# Mutating a nanobody against a Priestia aminotransferase

The surface this nanobody covers is mostly beta strand, bordered by loops and a stretch of helix, and it mixes charged side chains with hydrophobic ones. It belongs to a branched-chain amino acid aminotransferase from Priestia, of which the sequence here may be a single domain.

Target: MLKENVMKMLEEKQTAQDSIELYKDEIAYINEKELIFGGSVKETDSYTRFFDAYIERVNKETEEMIAEETPSNFLDKPLSFLKENMEEFAYIESPLFEMIGVEGVTLELDDVFRYYNVLLGLKVQKKWHDVIKTYLSEQINGGKFELSFNGNDGLWDINFALDGVQGFHEGMSIGEAYKLIYTFLFNLVAQTEK

Starting nanobody: QVQLVESGGGLVQPGGRLRLSCAASGFDFEYRNMQWYRQSPGTERELVAAISKDSSDIDYGDSVKGRFTISRDNAKTTVYLEMNSLKPEDTATYYCSARIRIFTYWGRGTQVTVSS

Predicted complex (target, then binder):
């Protein structure tokens, strides 16, 4: 559950610092849920929280890895890197995505409709279908998303156009895109709770 | 499991028409974009038409614009390709497909042959 994972993250981080640096939406969640822990939080908007991530570039057709990327270098690249390399997708694994039930996120330029496409499996129970559908419909301009539940692995297979998410702009870096994706998905998962 | 089954192919004379169908199962069809591709021997697979889940976005390959129409019936979990003014160059195996996460799923294809 998201609440338990957020509490675990807060407890793990509080040992060495005066304040834990979190995104605005994470702080809002902590306040709304009245989570009590032995420290304080400070707002950040930095994608340096992804610097411990695993990032690889993969060929779409062959599914073979082209390169493993160093986050501090790759995250600074413009998002348009993916437009210039349409035959590839970028794949990221991060403790941040893991905390919200997403093992990894694929980011690419869609071959067909030419949007920046975000592809992921979300570990949320099937009963939350209407909540997930409503969130995606309301929070993505033009409703450009795809959704299905995979009974074989128990994941929601979600594709959505990053272009339709508030905060998107063509000039953003890949790191800024991952931050936007994370906060978008964090808020979705927060709605799949009681 | 995802299954896509194409039908409606056949032999037709130039200027003729055909209607292809793709019956889909094993996923939430009403929330998935669908595509038609085709491939002739010795060529790469090419996009023919694409339709978004709610039919709000539709795209066609340049060589078929104005002649082919993609549509869908979510109640029947079926996508269609209406092909008019067929040309010998349209001869190919036609495949229905969907991209679900990182995987593209394909049907087995249906053959369309345009010949006099």
């Amino acid at each position: 559950m998201l609440k338990e994972n957020v509490m675990k993250m807060l407890e793990e981080k509080q040992t060495a610092q005066d304040s834990i640096e979190l995104y605005k939406d994470e702080i809002a969640y902590i306040n709304e849920k009245e989570l009590i822990f032995g420290g304080s939080v400070k707002e950040t908007d930095s994608y340096t929280r992804f610097f411990d991530a695993y990032i690889e570039r993969v060929n779409k057709e062959t599914e073979e890895m082209i390169a493993e990327e160093t986050p501090s270098n790759f995250l600074d690249k413009p998002l348009s890197f993916l437009k210039e390399n349409m035959e590839e997708f970028a794949y990221i694994e991060s403790p941040l995505f893991e905390m919200i039930g997403v093992e990894g996120v694929t980011l690419e330029l869609d071959d067909v409709f030419r949007y920046y496409n975000v592809l992921l499996g979300l570990k949320v129970q099937k009963k939350w279908h209407d909540v997930i559908k409503t969130y995606l419909s309301e929070q993505i301009n033009g409703g450009k998303f795809e959704l299905s539940f995979n009974g074989n692995d128990g994941l929601w297979d979600i594709n959505f156009a990053l272009d339709g998410v508030q905060g998107f702009h063509e000039g953003m870096s890949i790191g800024e895109a991952y931050k936007l994706i994370y906060t978008f998905l964090f808020n979705l998962v927060a709605q799949t709770e009681k | 499991q995802v299954q896509l089954v194409e039908s409606g192919g056949g032999l037709v004379q130039p200027g003729g028409r055909l209607r292809l169908s793709c019956a889909a199962s094993g996923f939430d069809f009403e929330y998935r974009n669908m595509q038609w591709y085709r491939q002739s021997p010795g060529t790469e697979r090419e996009l023919v038409a694409a339709i978004s889940k709610d039919s709000s976005d539709i795209d066609y390959g340049d060589s078929v614009k104005g002649r082919f129409t993609i549509s869908r019936d979510n109640a029947k979990t079926t996508v269609y390709l209406e092909m008019n003014s067929l040309k010998p160059e349209d001869t190919a195996t036609y495949y229905c497909s969907a991209r679900i996460r990182i995987f593209t799923y394909w049907g087995r294809g249906t053959q369309v042959t345009v010949s006099s």

Nothing here is measured in a lab: every structure and every outcome is a computed prediction. Each mutant is made from, and compared with, the best design so far, called the working design. Residues are numbered sequentially along each chain, not by an antibody scheme, and CDR1 to CDR3 are the nanobody's binding loops.

## 1. What does D57N do in CDR2?

Result: Predicted binding is greatly reduced. The binder's Asp57 rests against target Phe113 and forms a salt bridge with Lys144. Asparagine has nearly the same shape but no charge, and the mutant finds no reliable binding position, which suggests that the charge matters.

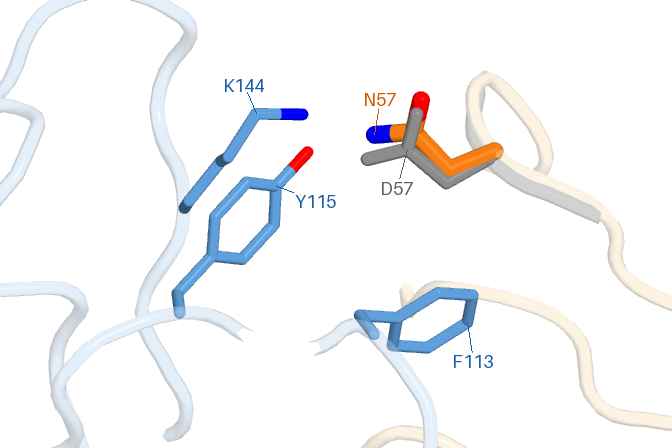
D57N laid onto the earlier pose, with the old side chain gray, the new one orange, and target Phe113, Tyr115 and Lys144 blue. Throughout, dashed lines are the polar contacts of just the one model drawn; only those that persist from model to model count as bonds in the text.

## 2. What happens when D28N in CDR1 accompanies K53L in CDR2?

Result: The pair sharply reduces predicted binding, leaving the complex poorly defined. Binder Asp28 lies against target Ser148 and hydrogen-bonds to the backbone of Phe149, while binder Lys53 bonds to the backbone of target Gly143 and Phe145. Leucine's side chain cannot hydrogen-bond, but this mutant cannot separate the two mutations.

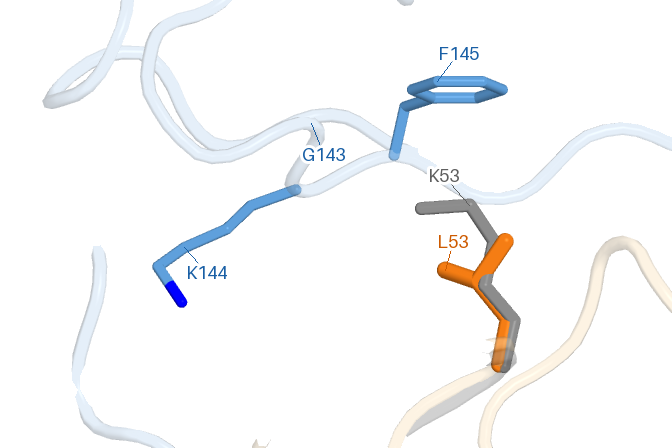
K53L laid onto the earlier pose, near target Gly143, Lys144 and Phe145.

## 3. How do F27Y in CDR1 and I102T in CDR3 fare together?

Result: Predicted binding is much reduced, with no dependable arrangement of the two chains. Binder Phe27 has no consistent target contact, whereas binder Ile102 sits against target Thr106. Threonine offers less hydrophobic surface, and tyrosine's added hydroxyl might disturb CDR1. Either could be responsible.

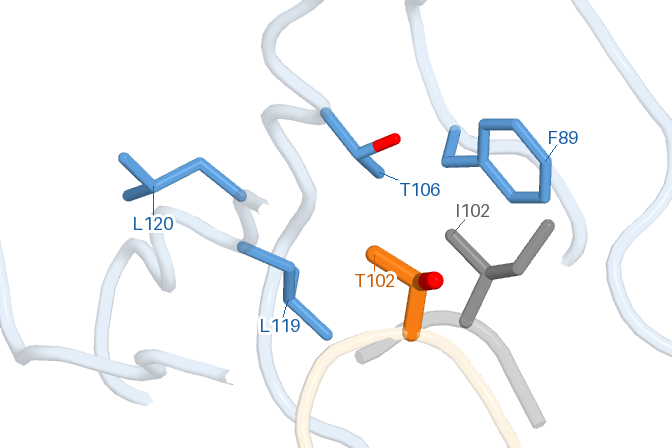
I102T laid onto the earlier pose, near target Phe89, Thr106, Leu119 and Leu120.

## 4. What does R99K do in CDR3?

Result: Predicted binding is improved, and R99K enters the working design. Binder Arg99 forms a salt bridge with target Glu108 and leans on Leu119. Lysine keeps the bridge and gives up the leucine contact. Its smaller charged tip may fit better, though the contacts alone do not explain the gain.

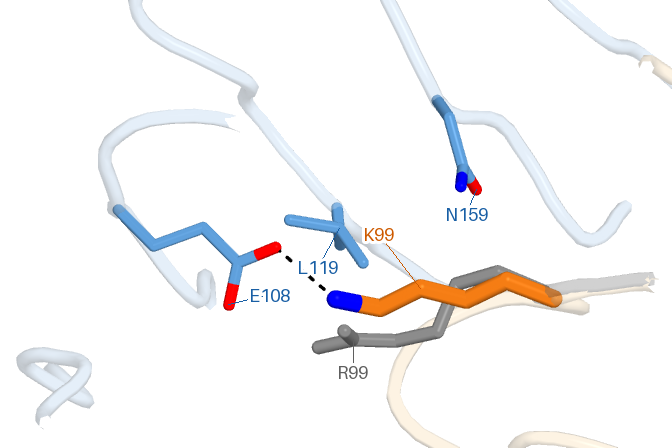
R99K with target Glu108, Leu119 and Asn159.

## 5. What does R32K do in CDR1?

Result: This mutation greatly reduces predicted binding. Binder Arg32 forms a salt bridge with target Glu146 and hydrogen-bonds to Ser148, Asn159 and the backbone of Asp157. With lysine, no clear binding mode emerges. Positive charge is evidently not enough, perhaps because a single amino group cannot satisfy these scattered partners.

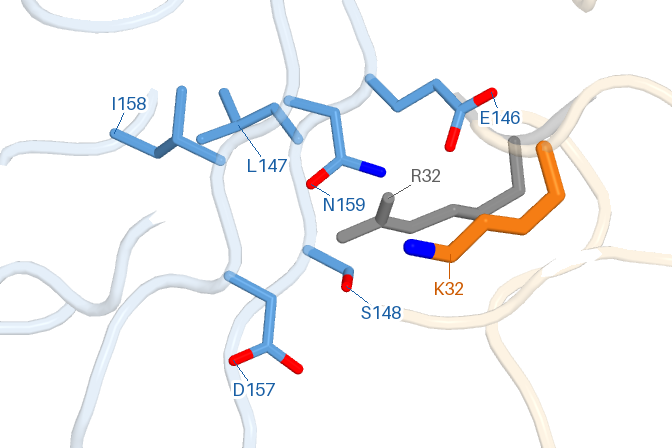
R32K with target Glu146, Leu147, Ser148, Asp157 and Asn159.

## 6. What follows from N33A in CDR1?

Result: Predicted binding is strongly reduced, and the nanobody's placement becomes uncertain. Binder Asn33 nestles against target Glu146, hydrogen-bonding to it through both backbone and side chain. Alanine could keep the backbone bond, so the missing side chain's bulk and polar fit are the likelier cause.

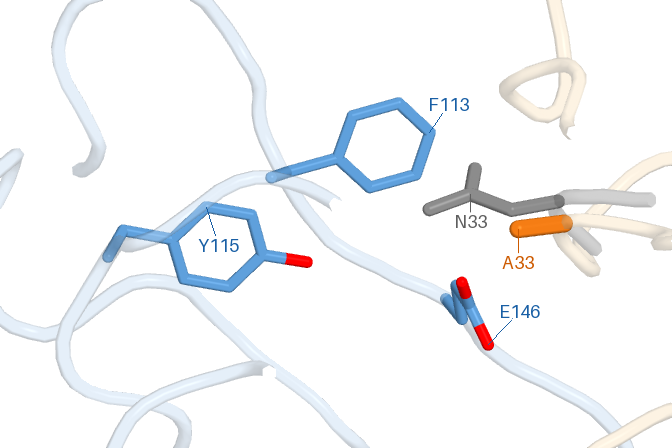
N33A with target Phe113, Tyr115 and Glu146.

## 7. How does Y31I fare in CDR1?

Result: Predicted binding is reduced by a wide margin. Binder Tyr31 lies against target Lys133 and Leu147, and its backbone pairs with that of Leu147. The isoleucine mutant has no well-defined placement. A short, branched side chain probably cannot cover the same surface as the flat ring.

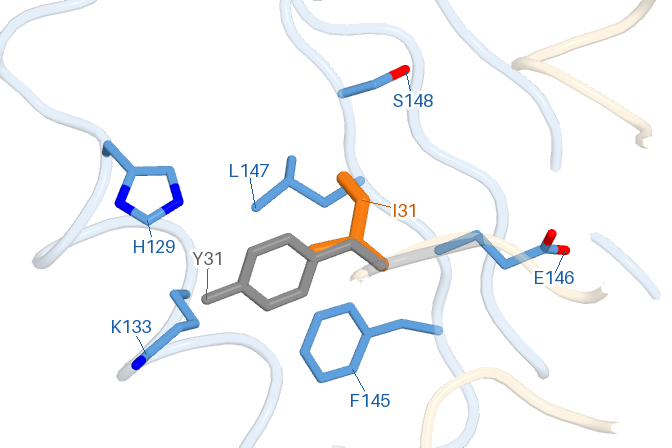
Y31I laid onto the earlier pose, near target His129, Lys133 and Leu147.

## 8. What does D57L do in CDR2?

Result: Leucine greatly reduces predicted binding and yields no trustworthy complex. It could in principle pack against target Phe113, as binder Asp57 does, but it cannot pair with target Lys144. Hydrophobic surface seems a poor substitute for that salt bridge.

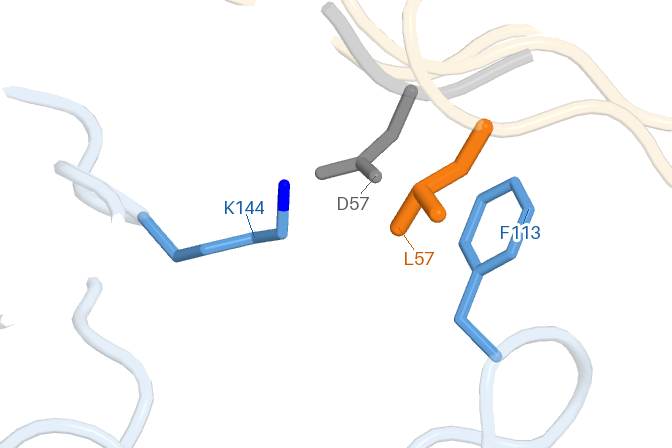
D57L with target Phe113 and Lys144.

## 9. What comes of K99Q in CDR3?

Result: Predicted binding is reduced. Where binder Lys99 makes a salt bridge with target Glu108, glutamine only grazes that residue and neighbours such as Asp110 and Leu119. Binder Asn33 also loses its side-chain hydrogen bond to target Glu146. This acidic spot appears to prefer a positive partner.

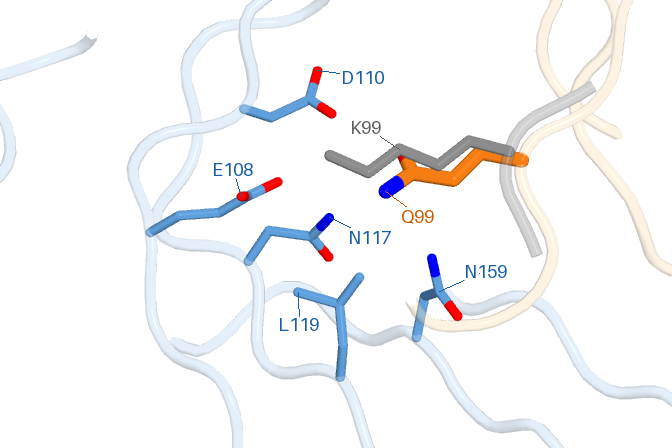
K99Q with target Glu108, Asp110, Asn117, Leu119 and Asn159.

## 10. How does D57S fare in CDR2?

Result: Predicted binding is severely reduced, with no settled position for the nanobody. Serine is small and neutral, offering less surface to target Phe113 and no charge to Lys144. The missing negative charge, shared with asparagine and leucine, is the simplest explanation.

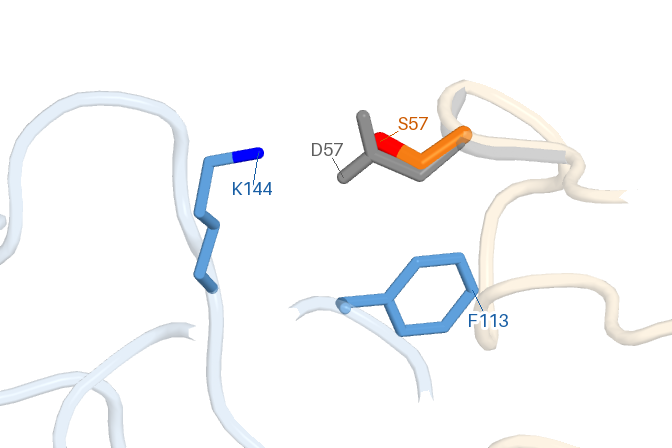
D57S laid onto the earlier pose, near target Phe113 and Lys144.

## 11. What does K53Q do in CDR2?

Result: Glutamine improves predicted binding, so K53Q joins R99K in the working design. It keeps lysine's hydrogen bond to the backbone of target Phe145, but drops the packing on that residue and the bond to Gly143. Elsewhere, binder Ile102 reaches target Phe89 and binder Asn33 loses its side-chain bond to target Glu146. These contacts give no clear reason for the gain, though removing a positive charge near target Lys144 may help.

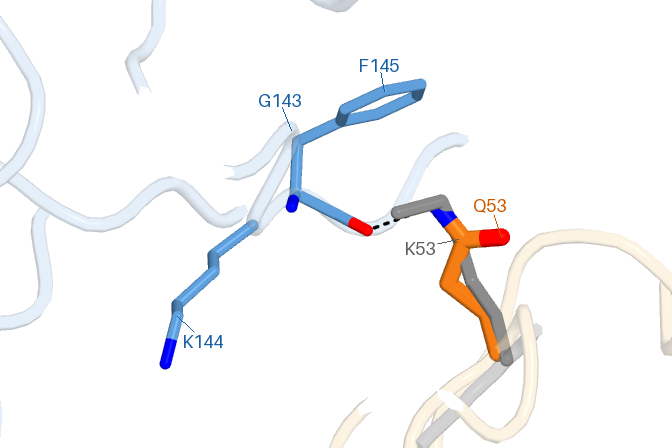
K53Q with target Gly143, Lys144 and Phe145.

## 12. What follows from Q53D in CDR2?

Result: Predicted binding is greatly reduced, and the docking becomes unreliable. Binder Gln53, like lysine before it, hydrogen-bonds to the backbone of target Phe145. Aspartate is shorter and cannot donate a hydrogen bond from its side chain, so reach and a donor group may be what this position needs.

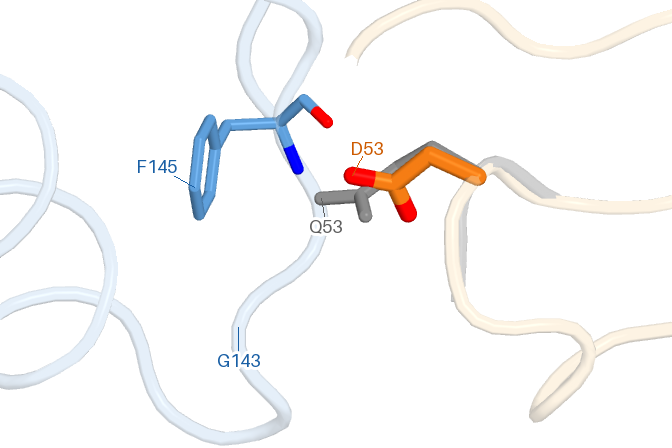
Q53D laid onto the earlier pose, near target Gly143 and Phe145.

## 13. What does K99S do in CDR3?

Result: Serine leaves predicted binding much reduced, with no convincing complex. It has neither the length nor the charge for binder Lys99's salt bridge to target Glu108. The milder loss with glutamine suggests that both properties count.

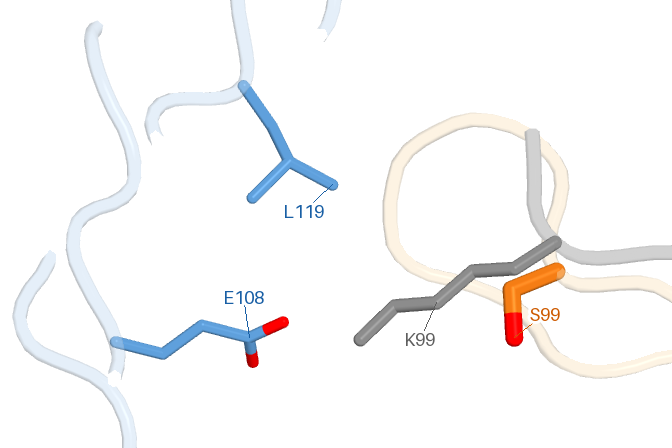
K99S with target Glu108 and Leu119.

## 14. How does D28N fare alone in CDR1?

Result: Predicted binding is sharply reduced, and the binding mode is left unresolved. Binder Asp28 touches target Ser148 and hydrogen-bonds to the backbone of Phe149, where a neutral amide is probably a weaker acceptor than a carboxylate. D28N could therefore account for mutant 2, leaving the effect of K53L unknown.

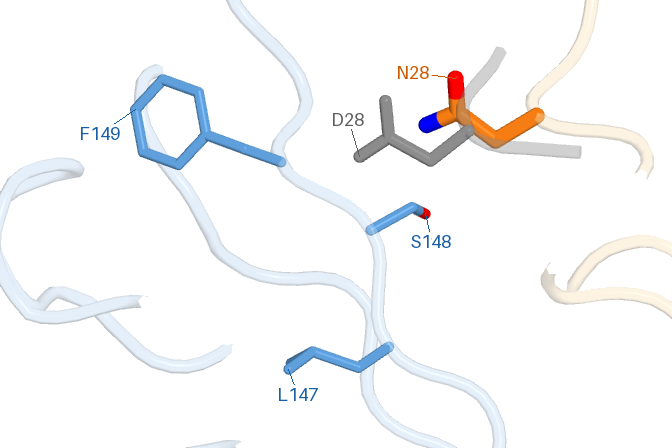
D28N with target Leu147, Ser148 and Phe149.

## 15. What happens when R32Q in CDR1 accompanies D59E in CDR2?

Result: Together they improve predicted binding, and both enter the working design. Binder Gln32 still rests on target Glu146, but trades arginine's salt bridge and hydrogen bonds for one bond to the backbone of Leu147. Binder Glu59, longer than aspartate, touches target Val112 as well as Phe113.

Elsewhere, binder Asp28 gains a bond to target Ser148, binder Asn33 meets target Phe113, and binder Arg101 bonds to the backbone of target Glu103, while binder Ile102 leaves target Phe89. Neither mutation can be credited alone, but position 32 can evidently do without a charge in this combination.

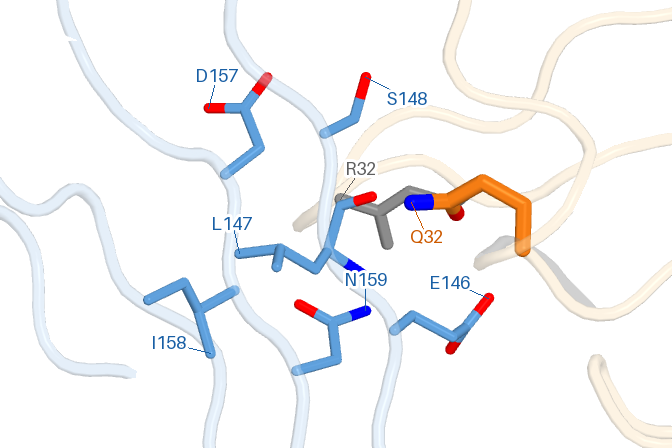
R32Q with target Glu146, Leu147, Ser148, Asp157 and Asn159.

## 16. What does A50F do in CDR2?

Result: Predicted binding is greatly reduced. Phenylalanine touches target Phe113 just as binder Ala50 does, but binder Asn33 and Asp57 both lose contact with that ring, and binder Arg101 loses its bond to target Glu103. The larger side chain probably crowds its neighbours away.

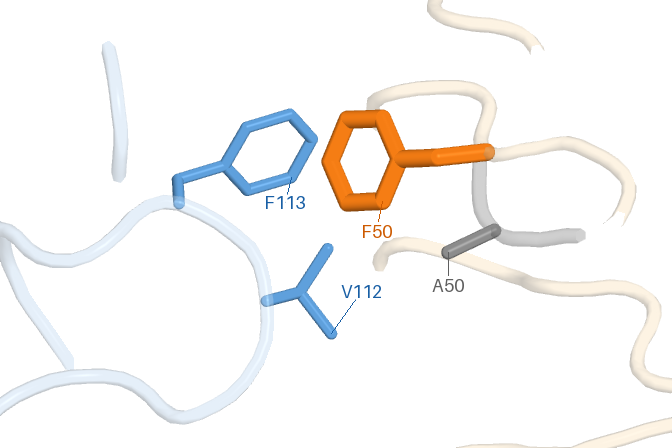
A50F with target Val112 and Phe113.

## What does this target want from a binder?

The best design carries R32Q, K53Q, D59E and R99K. Its predicted binding is greatly improved over the start, and its interface is modelled with confidence.

Final nanobody: QVQLVESGGGLVQPGGRLRLSCAASGFDFEYQNMQWYRQSPGTERELVAAISQDSSDIEYGDSVKGRFTISRDNAKTTVYLEMNSLKPEDTATYYCSAKIRIFTYWGRGTQVTVSS

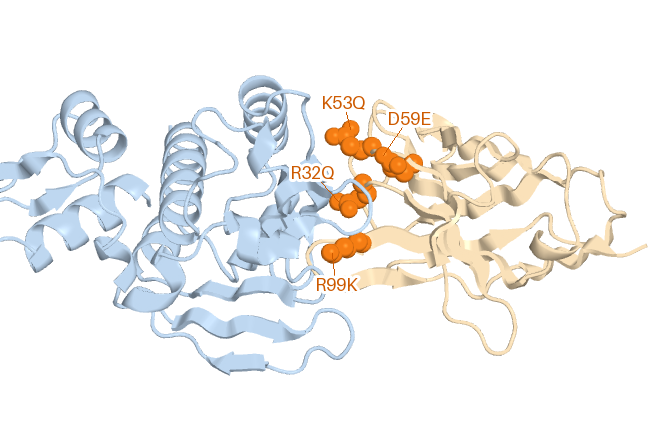
The final complex, with the target pale blue, the binder pale orange, and side chains that differ from the start as orange spheres.

The predictions favor two charge pairs: binder Asp57 with target Lys144, and binder Lys99 with target Glu108. Along the target strand from Phe145 to Phe149, they favor a carboxylate at binder position 28, tyrosine's ring at 31, asparagine at 33 and a long, neutral hydrogen-bond donor at 53. Gln32 and Glu59 are supported only as a pair.

Around target Val112 and Phe113, the modelled fit favors a small residue at binder position 50. Binder Leu47, Ile100, Arg101 and Ile102 add packing, and Arg101 also forms a salt bridge with target Asp157, but none of these is tested alone.

The predictions argue against neutralizing binder positions 28, 57 or 99, shrinking 31 or 33, enlarging 50, and placing lysine at 32 or aspartate at 53.